# Shaping an antibody against Smittium culicis LAMTOR5

A cysteine sat on a helix at this binding site, with lysine, glutamine and arginine for neighbours and aspartate-bearing loops nearby. It belonged to the target, late endosomal/lysosomal adaptor and MAPK and MTOR activator 5 (LAMTOR5) from Smittium culicis. Every structure and binding effect described here was computed, not measured.

Target sequence: MIHNNDIETEHAFARLCQDRSLSDVLVTTSDSAVIHCKGELFTPPQVSDLTLLAKESCQLLARNSAASQPPAHPNNIRVSVIVNNLNISLTPINDTLFTIASKLPRQN

Starting antibody Fv: VH: EVQLVESGGGLVQPGGSLRLSCAASGFTFSDYSMSWVRQAPGKGPEWVANIGSSGGRTHYVDSVKGRFTISRDNAKNSLYLQMNSLRAEDTAVYYCAREYPWLGLYDYWGQGTLVTVSS VL: DIQMTQSPSSLSASVGDRVTVTCRASEFIYYSLNWYQQKPGKAPKVLIYAADVLYSGVPSRFSGSGSGTDFTLTISSLQPEDFATYYCQQQSSLPGTFGQGTKLEIK

Predicted complex (target, then binder):
């Protein structure tokens, strides 16, 4: 079974970069280090905010678990935030965070 | 059955060096950040260093920066701590600990290896 | 670094007592607080994570509460096997820091 690590992360990044609907693709670590980046939307303070949001979302999911089990691996968490006509989606995978941004349709 | 087994501790004089190893099994080692956590006699645990799952990112407590180097070999499922310029205050049991992603939880610990720095 | 201050540093209690231990963070850490139990000669073992979530296999007499800066570990009915030292650990900023510990002695 191949897990999402350096090779899988590079493949996922490349696939996301081919999606023309995405203006930004950001791959970071749990300590806010940038691994891969397409686009210029996210500044260093914003990268730290994304890390915090991902951590808090994982904690919220864990705190709402009905079973007293080891925390579920966060592979199925997706956080979507709408800010200023942008849809920003965060997906934690192992100790990395994939953040993508796309523009919402314009109002006509 | 996650297992973490530390080795390489021992008695060393101040200024000396030791290299600690941690053998991991029972989980996909390359998916996890790892830490070394030490505990001096009669004291609480103190985080020493951590390393990201791929080995590219490392962090150290200020008291060991420049003296200790954390590393990992994902092909060998092994974590290492190279300790140089050892001081008496480095005397502790050193634990290898697995970090659960995003929760910062040390959910599995080894049994520890004792490092004694004494003249 | 975020400092974690535990209180009390030690306490004695009888079997069946309700025991509380507190932990205070020097900065706001939301729910980013874990609790560990350590018996003499052993590695710490996790009890509670994310402030109030009980780790698998931990007896239900253990519970956690709090958010922000002030956190509490409670043992609702103390058992003889609960003799140990208890540590809190923040994980809001890397690397996580531990409190100084609370040693619980059974009368």
């Amino acid at each position: 079974m191949i897990h999402n690590n350096d090779i899988e992360t590079e493949h996922a990044f490349a696939r996301l970069c081919q999606d023309r609907s995405l203006s930004d693709v950001l791959v970071t670590t749990s300590d806010s280090a940038v691994i891969h980046c397409k686009g210029e939307l996210f500044t260093p303070p914003q990268v730290s905010d994304l890390t915090l949001l991902a951590k808090e979302s994982c904690q919220l999911l864990a705190r709402n678990s009905a079973a007293s089990q080891p925390p579920a691996h966060p592979n199925n968490i997706r956080v979507s935030v709408i800010v200023n006509n942008l849809n920003i989606s965060l997906t934690p995978i192992n100790d990395t965070l994939f953040t993508i941004a796309s523009k919402l349709p314009r109002q006509n | 059955e996650v297992q973490l087994v530390e080795s390489g501790g021992g008695l060393v004089q101040p200024g000396g060096s030791l290299r600690l190893s941690c053998a991991a099994s029972g989980f996909t080692f390359s998916d996890y950040s790892m830490s070394w956590v030490r505990q001096a006699p009669g004291k609480g645990p103190e985080w020493v260093a951590n390393i990201g799952s791929s080995g590219g990112r490392t962090h150290y407590v200020d008291s060991v920066k420049g003296r200790f180097t954390i590393s990992r070999d994902n092909a060998k499922n092994s974590l290492y701590l190279q300790m140089n310029s050892l001081r008496a205050e480095d005397t502790a049991v050193y634990y290898c600990a697995r970090e659960y992603p995003w929760l910062g939880l040390y959910d599995y610990w080894g049994q520890g290896t004792l490092v004694t720095v004494s003249s | 670094d975020i400092q974690m201050t535990q209180s009390p540093s030690s306490l004695s209690a009888s079997v069946g007592d309700r025991v509380t231990v507190t932990c205070r963070a020097s900065e706001f850490i939301y729910y980013s607080l874990n609790w560990y139990q350590q018996k003499p000669g052993k590695a710490p073992k996790v009890l509670i994570y994310a402030a109030d979530v009980l780790y698998s296999g931990v007896p239900s007499r253990f519970s956690g509460s709090g958010s922000g800066t002030d956190f509490t570990l409670t043992i609702s009915s103390l058992q003889p096997e609960d003799f140990a030292t208890y540590y809190c650990q923040q994980q809001s900023s890397l690397p996580g820091t531990f409190g100084q510990g609370t040693k619980l002695e059974i009368k």

H: and L: mark heavy- and light-chain residues, numbered sequentially along each chain, and residues without a prefix are the target's. Each candidate made one edit to the reference, the best design up to that point.

## 1. L:S92W

With L:S92W, the binder was predicted to rank below the reference. In CDR-L3, L:Ser92 had only grazed Lys55. Tryptophan leaned on the target's Leu52 and hydrogen-bonded to Lys55 through its backbone. Those additions don't explain the decline, though the bulky ring may have been awkward to accommodate.

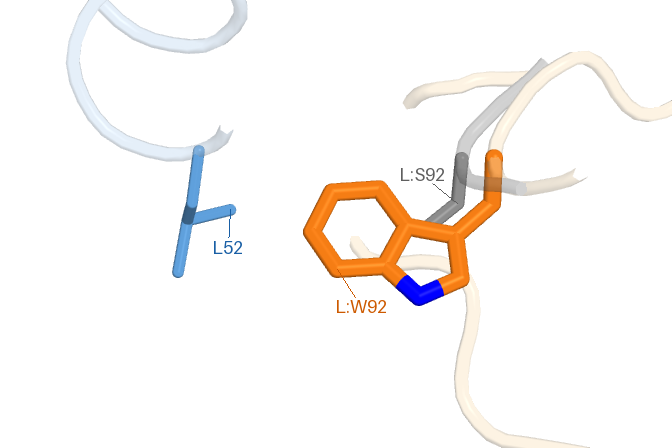
L:S92W beside Leu52, with the old side chain in gray, the new one in orange and target residues in blue. In every panel, a dashed line is a polar contact in that particular model; the text goes by what most predictions agree on, which may be fewer bonds.

## 2. H:W102S

H:W102S left a far weaker predicted binder. From CDR-H3, H:Trp102 had nestled among Ala54, Lys55 and Cys58 on the helix, Pro92, Thr96 and Leu97 on strands, and Ser30 and Asp95 in loops. It had also hydrogen-bonded to the Asn94 backbone. With serine, the complex could not be modelled reliably, which suggested that the large ring had been an anchor.

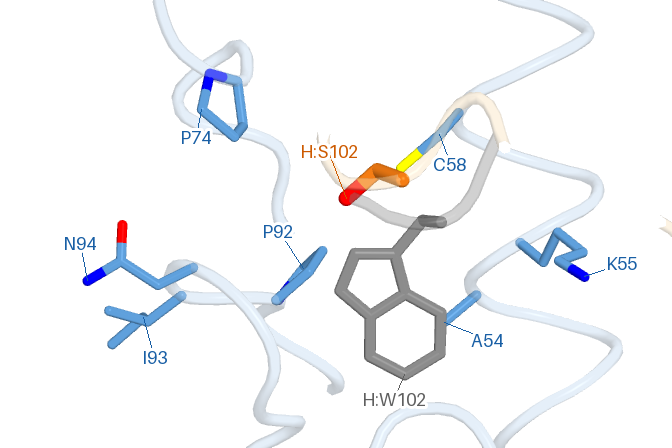
H:W102S with Ala54, Lys55, Cys58, Pro92 and Asn94 among the surrounding residues.

## 3. H:S30G

In a word, the prediction for H:S30G was neutral. H:Ser30, in CDR-H1, had just brushed Asn5, and glycine made a backbone hydrogen bond to it. The serine hydroxyl seemed to contribute little.

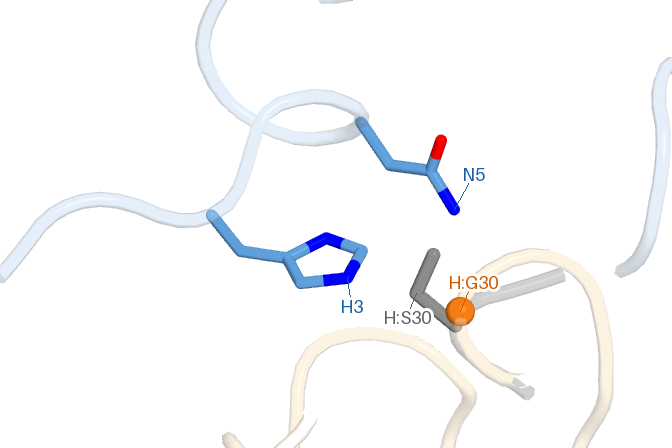
H:S30G near His3 and Asn5.

## 4. L:Y55S

With L:Y55S, the model placed the binder alongside the reference. L:Tyr55, in CDR-L2, had rested against Pro71, whereas serine only skimmed Ser68 and Pro70. Aromatic rings often pair well with proline, but this pairing looked dispensable, perhaps because H:Tyr100 picked up Pro70 and H:Leu103 picked up Ala62.

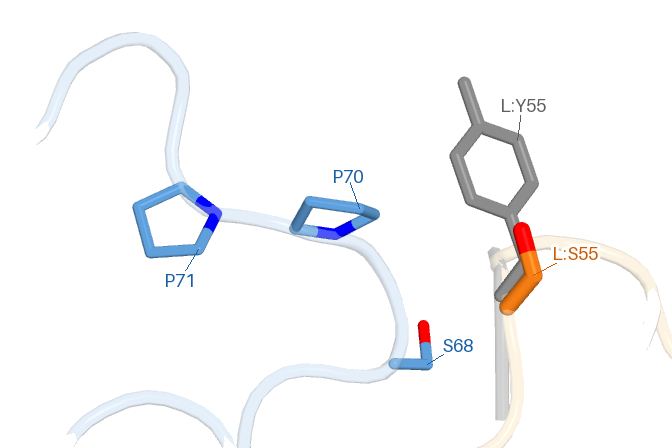
L:Y55S beside Ser68, Pro70 and Pro71.

## 5. H:S30L

H:S30L left an about equally good binder in the prediction. Leucine turned serine's faint touch on Asn5 into real packing. A greasy side chain has little to offer a polar amide, and with glycine also tolerated, this position appeared indifferent to size.

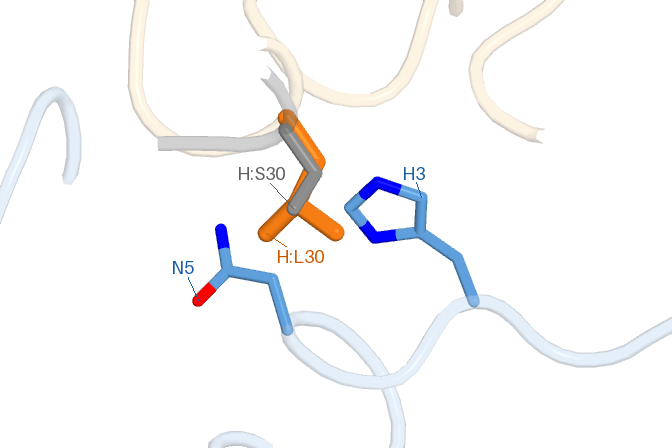
H:S30L near His3 and Asn5.

## 6. H:L105I

The computed verdict on H:L105I was neutral. H:Leu105, in CDR-H3, had no lasting contact with the target, and its isomer hardly reached Pro70. H:Tyr100 and L:Tyr49 settled against Pro70 while L:Tyr55 left Pro71, a reshuffle that apparently evened out.

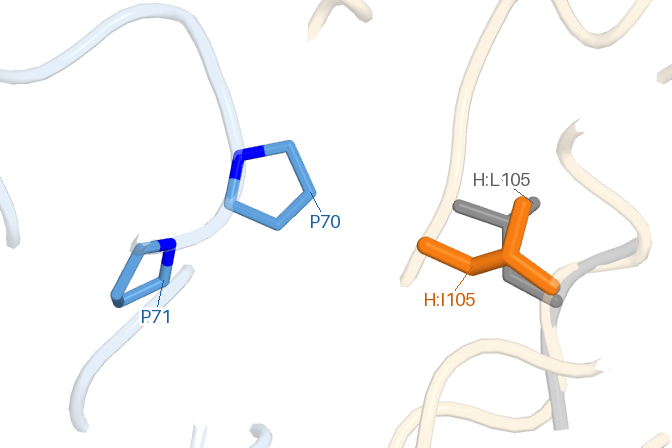
H:L105I near Pro70 and Pro71.

## 7. L:Y30S

With L:Y30S, the binder's predicted rank stayed level with the reference. L:Tyr30, in CDR-L1, had lain against the target's Leu52 and Glu56, and serine kept only a glancing contact with Glu56. The ring evidently covered this surface without adding much grip.

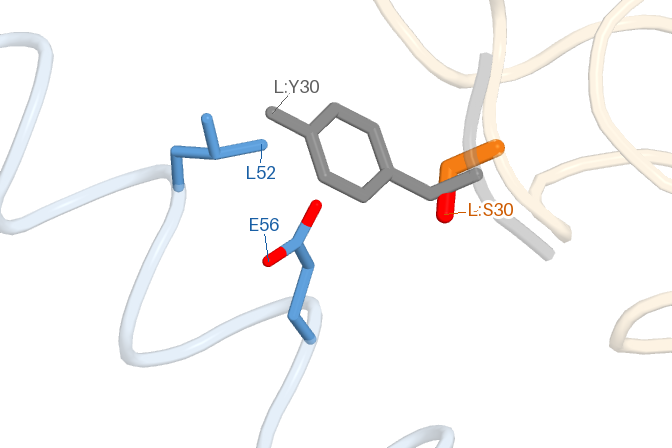
L:Y30S beside Leu52 and Glu56.

## 8. H:W102F

H:W102F left a weaker predicted binder. Phenylalanine still met Ser30, Ala54, Cys58, Pro92, Thr96 and Leu97, but it gave up Lys55, Asp95 and the hydrogen bond to the Asn94 backbone. It is smaller than tryptophan and lacks the indole NH, and either difference could have mattered. The penalty was milder than with serine, as expected of a pocket that rewards filling.

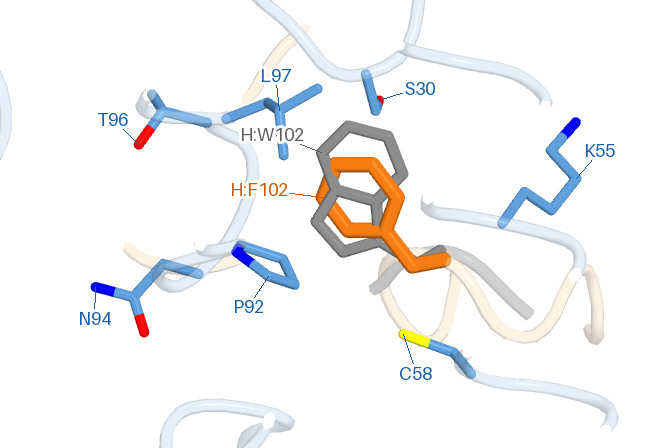
H:W102F amid Ser30, Lys55, Cys58, Pro92, Asn94, Thr96 and Leu97.

## 9. L:S92T

Summed up in a word, L:S92T was neutral in the model. Threonine grazed Lys55 much as serine had. Set beside the tryptophan result, this suggested that the position could take an extra methyl group more easily than a large ring.

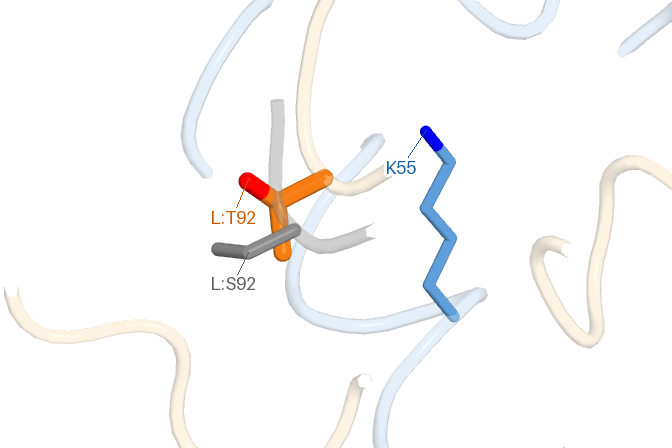
L:S92T next to Lys55.

## 10. H:L105Y

With H:L105Y, the binder was predicted to rank above the reference, and this candidate took its place. Neither leucine nor tyrosine held a lasting contact with the target. Elsewhere, L:Gln91 gained a backbone hydrogen bond to Lys55, while H:Tyr100 let go of Pro71 and the His73 backbone, and H:Trp102 let go of Asp95. The contacts don't settle the cause, but the ring may have changed how CDR-H3 sat against the light chain.

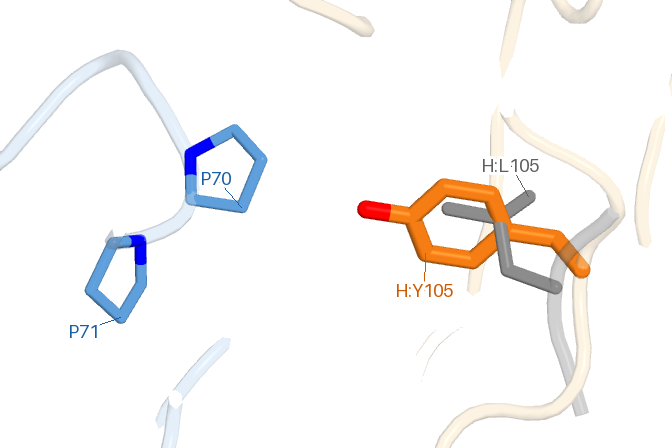
H:L105Y with Pro70 and Pro71.

## 11. L:Y30H

L:Y30H left predicted binding about as good as before. In the new reference, L:Tyr30 lay against Glu56, which histidine scarcely reached. As with serine, loosening this contact seemed to cost little.

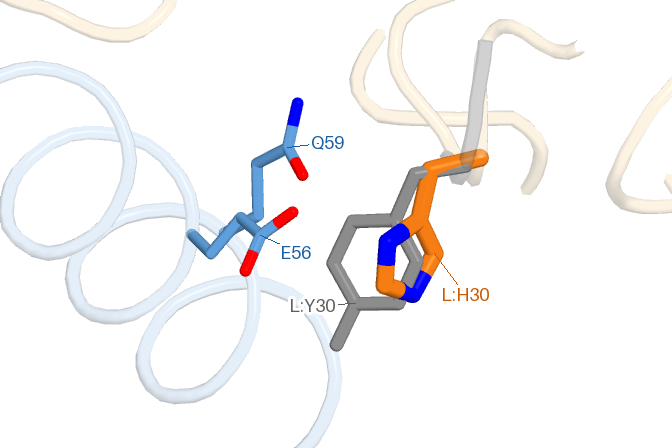
L:Y30H near Glu56 and Gln59.

## 12. H:Y100E

The one-word forecast for H:Y100E was neutral. By now H:Tyr100, in CDR-H3, rested on Pro74, and glutamate made only light contact with Ala72 and Pro74. H:Pro101 shifted from Pro74 and Asn94 to Asp95, while hydrogen bonds appeared from H:Asp31 to Asn5 and from the L:Ala50 backbone to Arg63. These may have offset the lost ring.

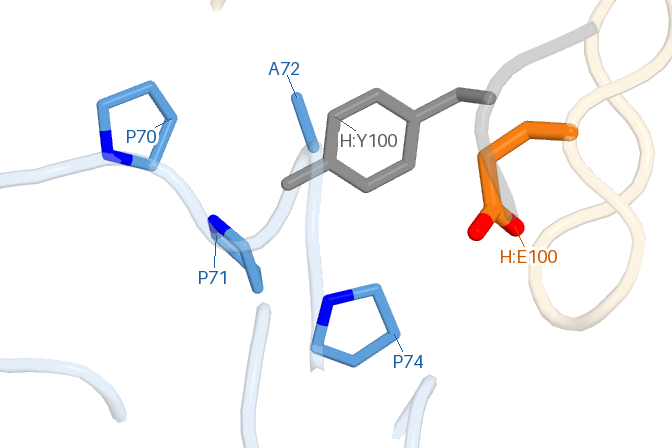
H:Y100E beside Pro70, Pro71, Ala72 and Pro74.

## 13. H:G52L

With H:G52L, the binder ranked above the reference in the prediction, so the edit was carried forward alongside H:L105Y. H:Gly52, in CDR-H2, had only skirted Asp95. Leucine reached Thr29 on a strand, and H:Arg57 gained packing against Asp31. The new side chain probably filled space that glycine had left empty.

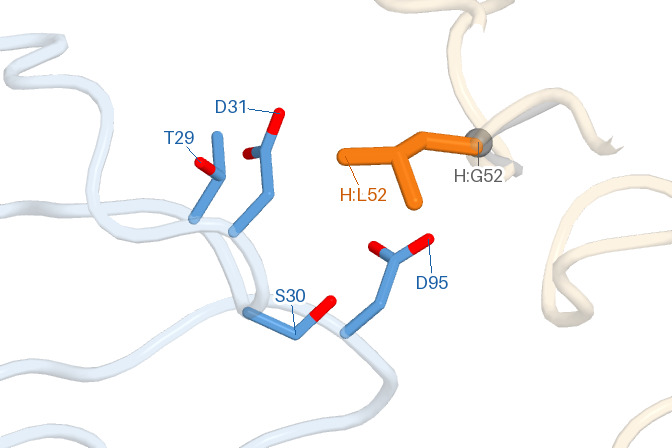
H:G52L among Thr29, Ser30, Asp31 and Asp95.

## 14. H:P101I

H:P101I left a weaker binder in the model. H:Pro101, just before the CDR-H3 tryptophan, had sat against Asn94, whereas isoleucine lay against Ser30 and Asp95. Across the interface, L:Gln91 and L:Ser92 lost their backbone hydrogen bonds to Lys55. Proline restricts the backbone, so it may have held the loop in a shape that suited both chains.

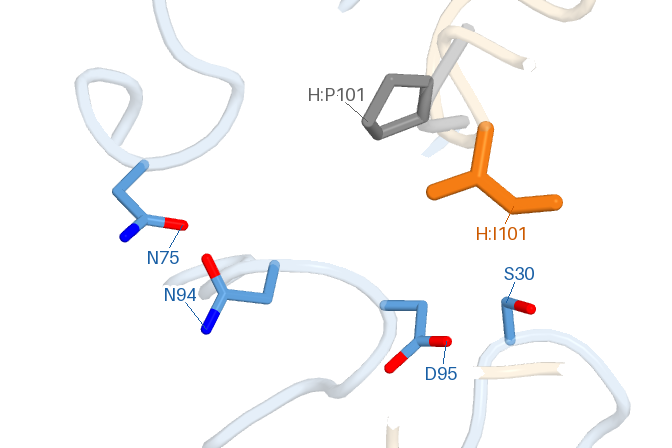
H:P101I near Ser30, Asn75, Asn94 and Asp95.

## 15. H:P101D

In a word, H:P101D was predicted to be worse. Aspartate also traded Asn94 for Ser30 and Asp95. It hydrogen-bonded to Ser30 but brought its negative charge close to that of Asp95, and the same light-chain bonds to Lys55 disappeared. Repulsion may have contributed, but since uncharged isoleucine also fell short, losing proline was the likelier shared cause.

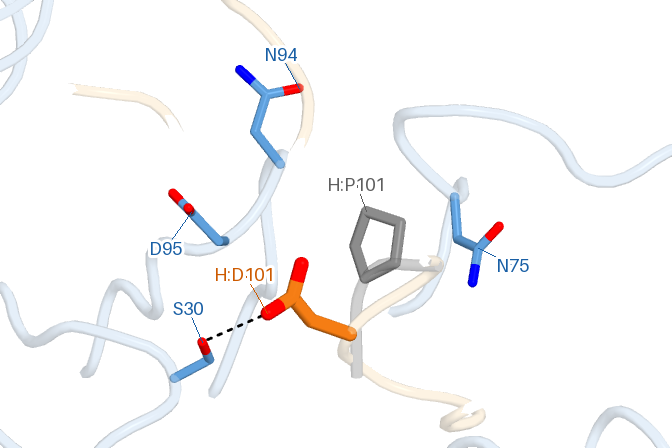
H:P101D near Ser30, Asn75, Asn94 and Asp95.

## 16. L:D52N

With L:D52N, the binder was expected to rank alongside the reference. The salt bridge from L:Asp52, in CDR-L2, to Arg63 became a hydrogen bond, and the L:Ala50 backbone also bonded to that arginine. Neutral polar partners seemed to serve about as well as a charged one.

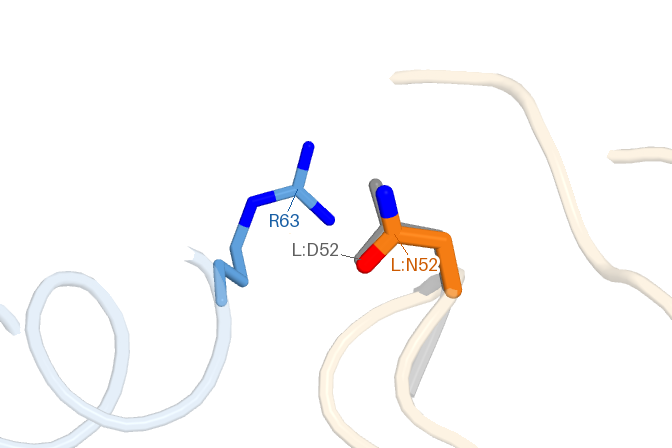
L:D52N facing Arg63.

## 17. H:G55Y

H:G55Y left a stronger predicted binder, which became the reference. H:Gly55, in CDR-H2, had made no lasting contact. Tyrosine lay against Asp6 and Thr9 on a helix and Ile35 on a strand, hydrogen-bonded to Glu10, and bonded to Asp6 through its backbone. A ring tipped with a hydroxyl plausibly suited this mix of greasy and acidic surface. Nearby, H:Leu52 moved from Thr29 to Asp31 and Asp95, and H:Ser54 gained a backbone hydrogen bond to Asp95.

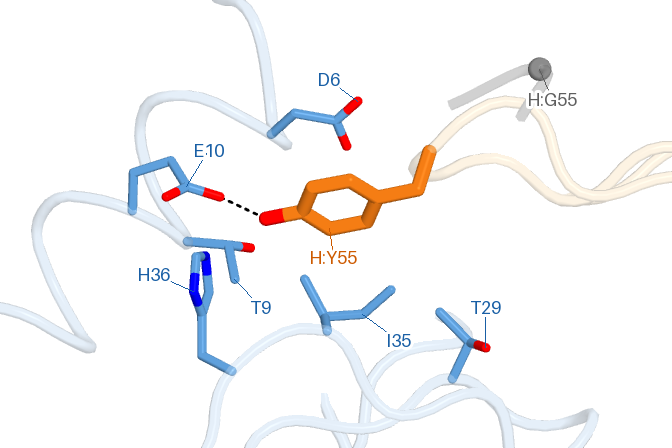
H:G55Y with Asp6, Thr9, Glu10 and Ile35, the old binder laid onto the new pose.

## The final design

The best design overall combined H:L105Y, H:G52L and H:G55Y. It was predicted to bind far better than the starting antibody, and its interface was modelled with confidence.

Final sequence: VH: EVQLVESGGGLVQPGGSLRLSCAASGFTFSDYSMSWVRQAPGKGPEWVANILSSYGRTHYVDSVKGRFTISRDNAKNSLYLQMNSLRAEDTAVYYCAREYPWLGYYDYWGQGTLVTVSS VL: DIQMTQSPSSLSASVGDRVTVTCRASEFIYYSLNWYQQKPGKAPKVLIYAADVLYSGVPSRFSGSGSGTDFTLTISSLQPEDFATYYCQQQSSLPGTFGQGTKLEIK

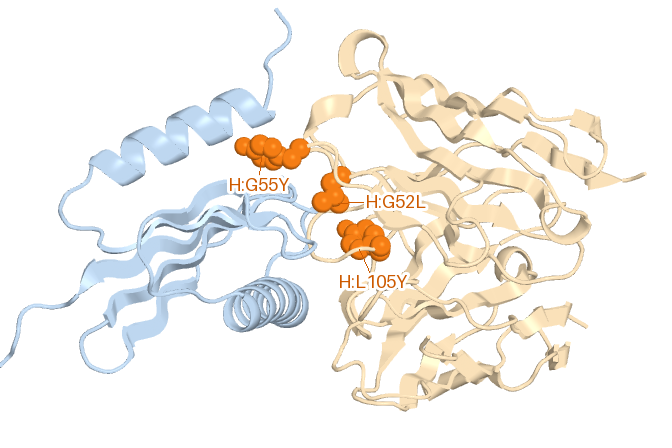
The final complex, with the target in pale blue, the binder in pale orange and the side chains that differ from the start as orange spheres.

## What this target wants

Above all, the predictions favored tryptophan at H:102, filling the pocket around Cys58, Pro92 and Leu97 and bonding to the Asn94 backbone, with proline before it at H:101. In CDR-H2, they favored leucine at H:52 and tyrosine at H:55, the latter spanning Asp6, Thr9, Glu10 and Ile35. Tyrosine was also preferred at H:105, probably for an indirect reason.

Around this core, H:Ser33, H:Ser53 and H:Ser54 hydrogen-bonded to Asp95, H:Arg57 and H:His59 held Asp31, and H:Leu103 and L:Ser32 met Gln59, though no edit tested them. Either aspartate or asparagine at L:52 suited Arg63, and H:30, H:100, L:30 and L:55 tolerated the substitutions tried.

The predictions argued against shrinking H:Trp102, replacing H:Pro101 or putting a large ring at L:92, where serine or threonine sufficed.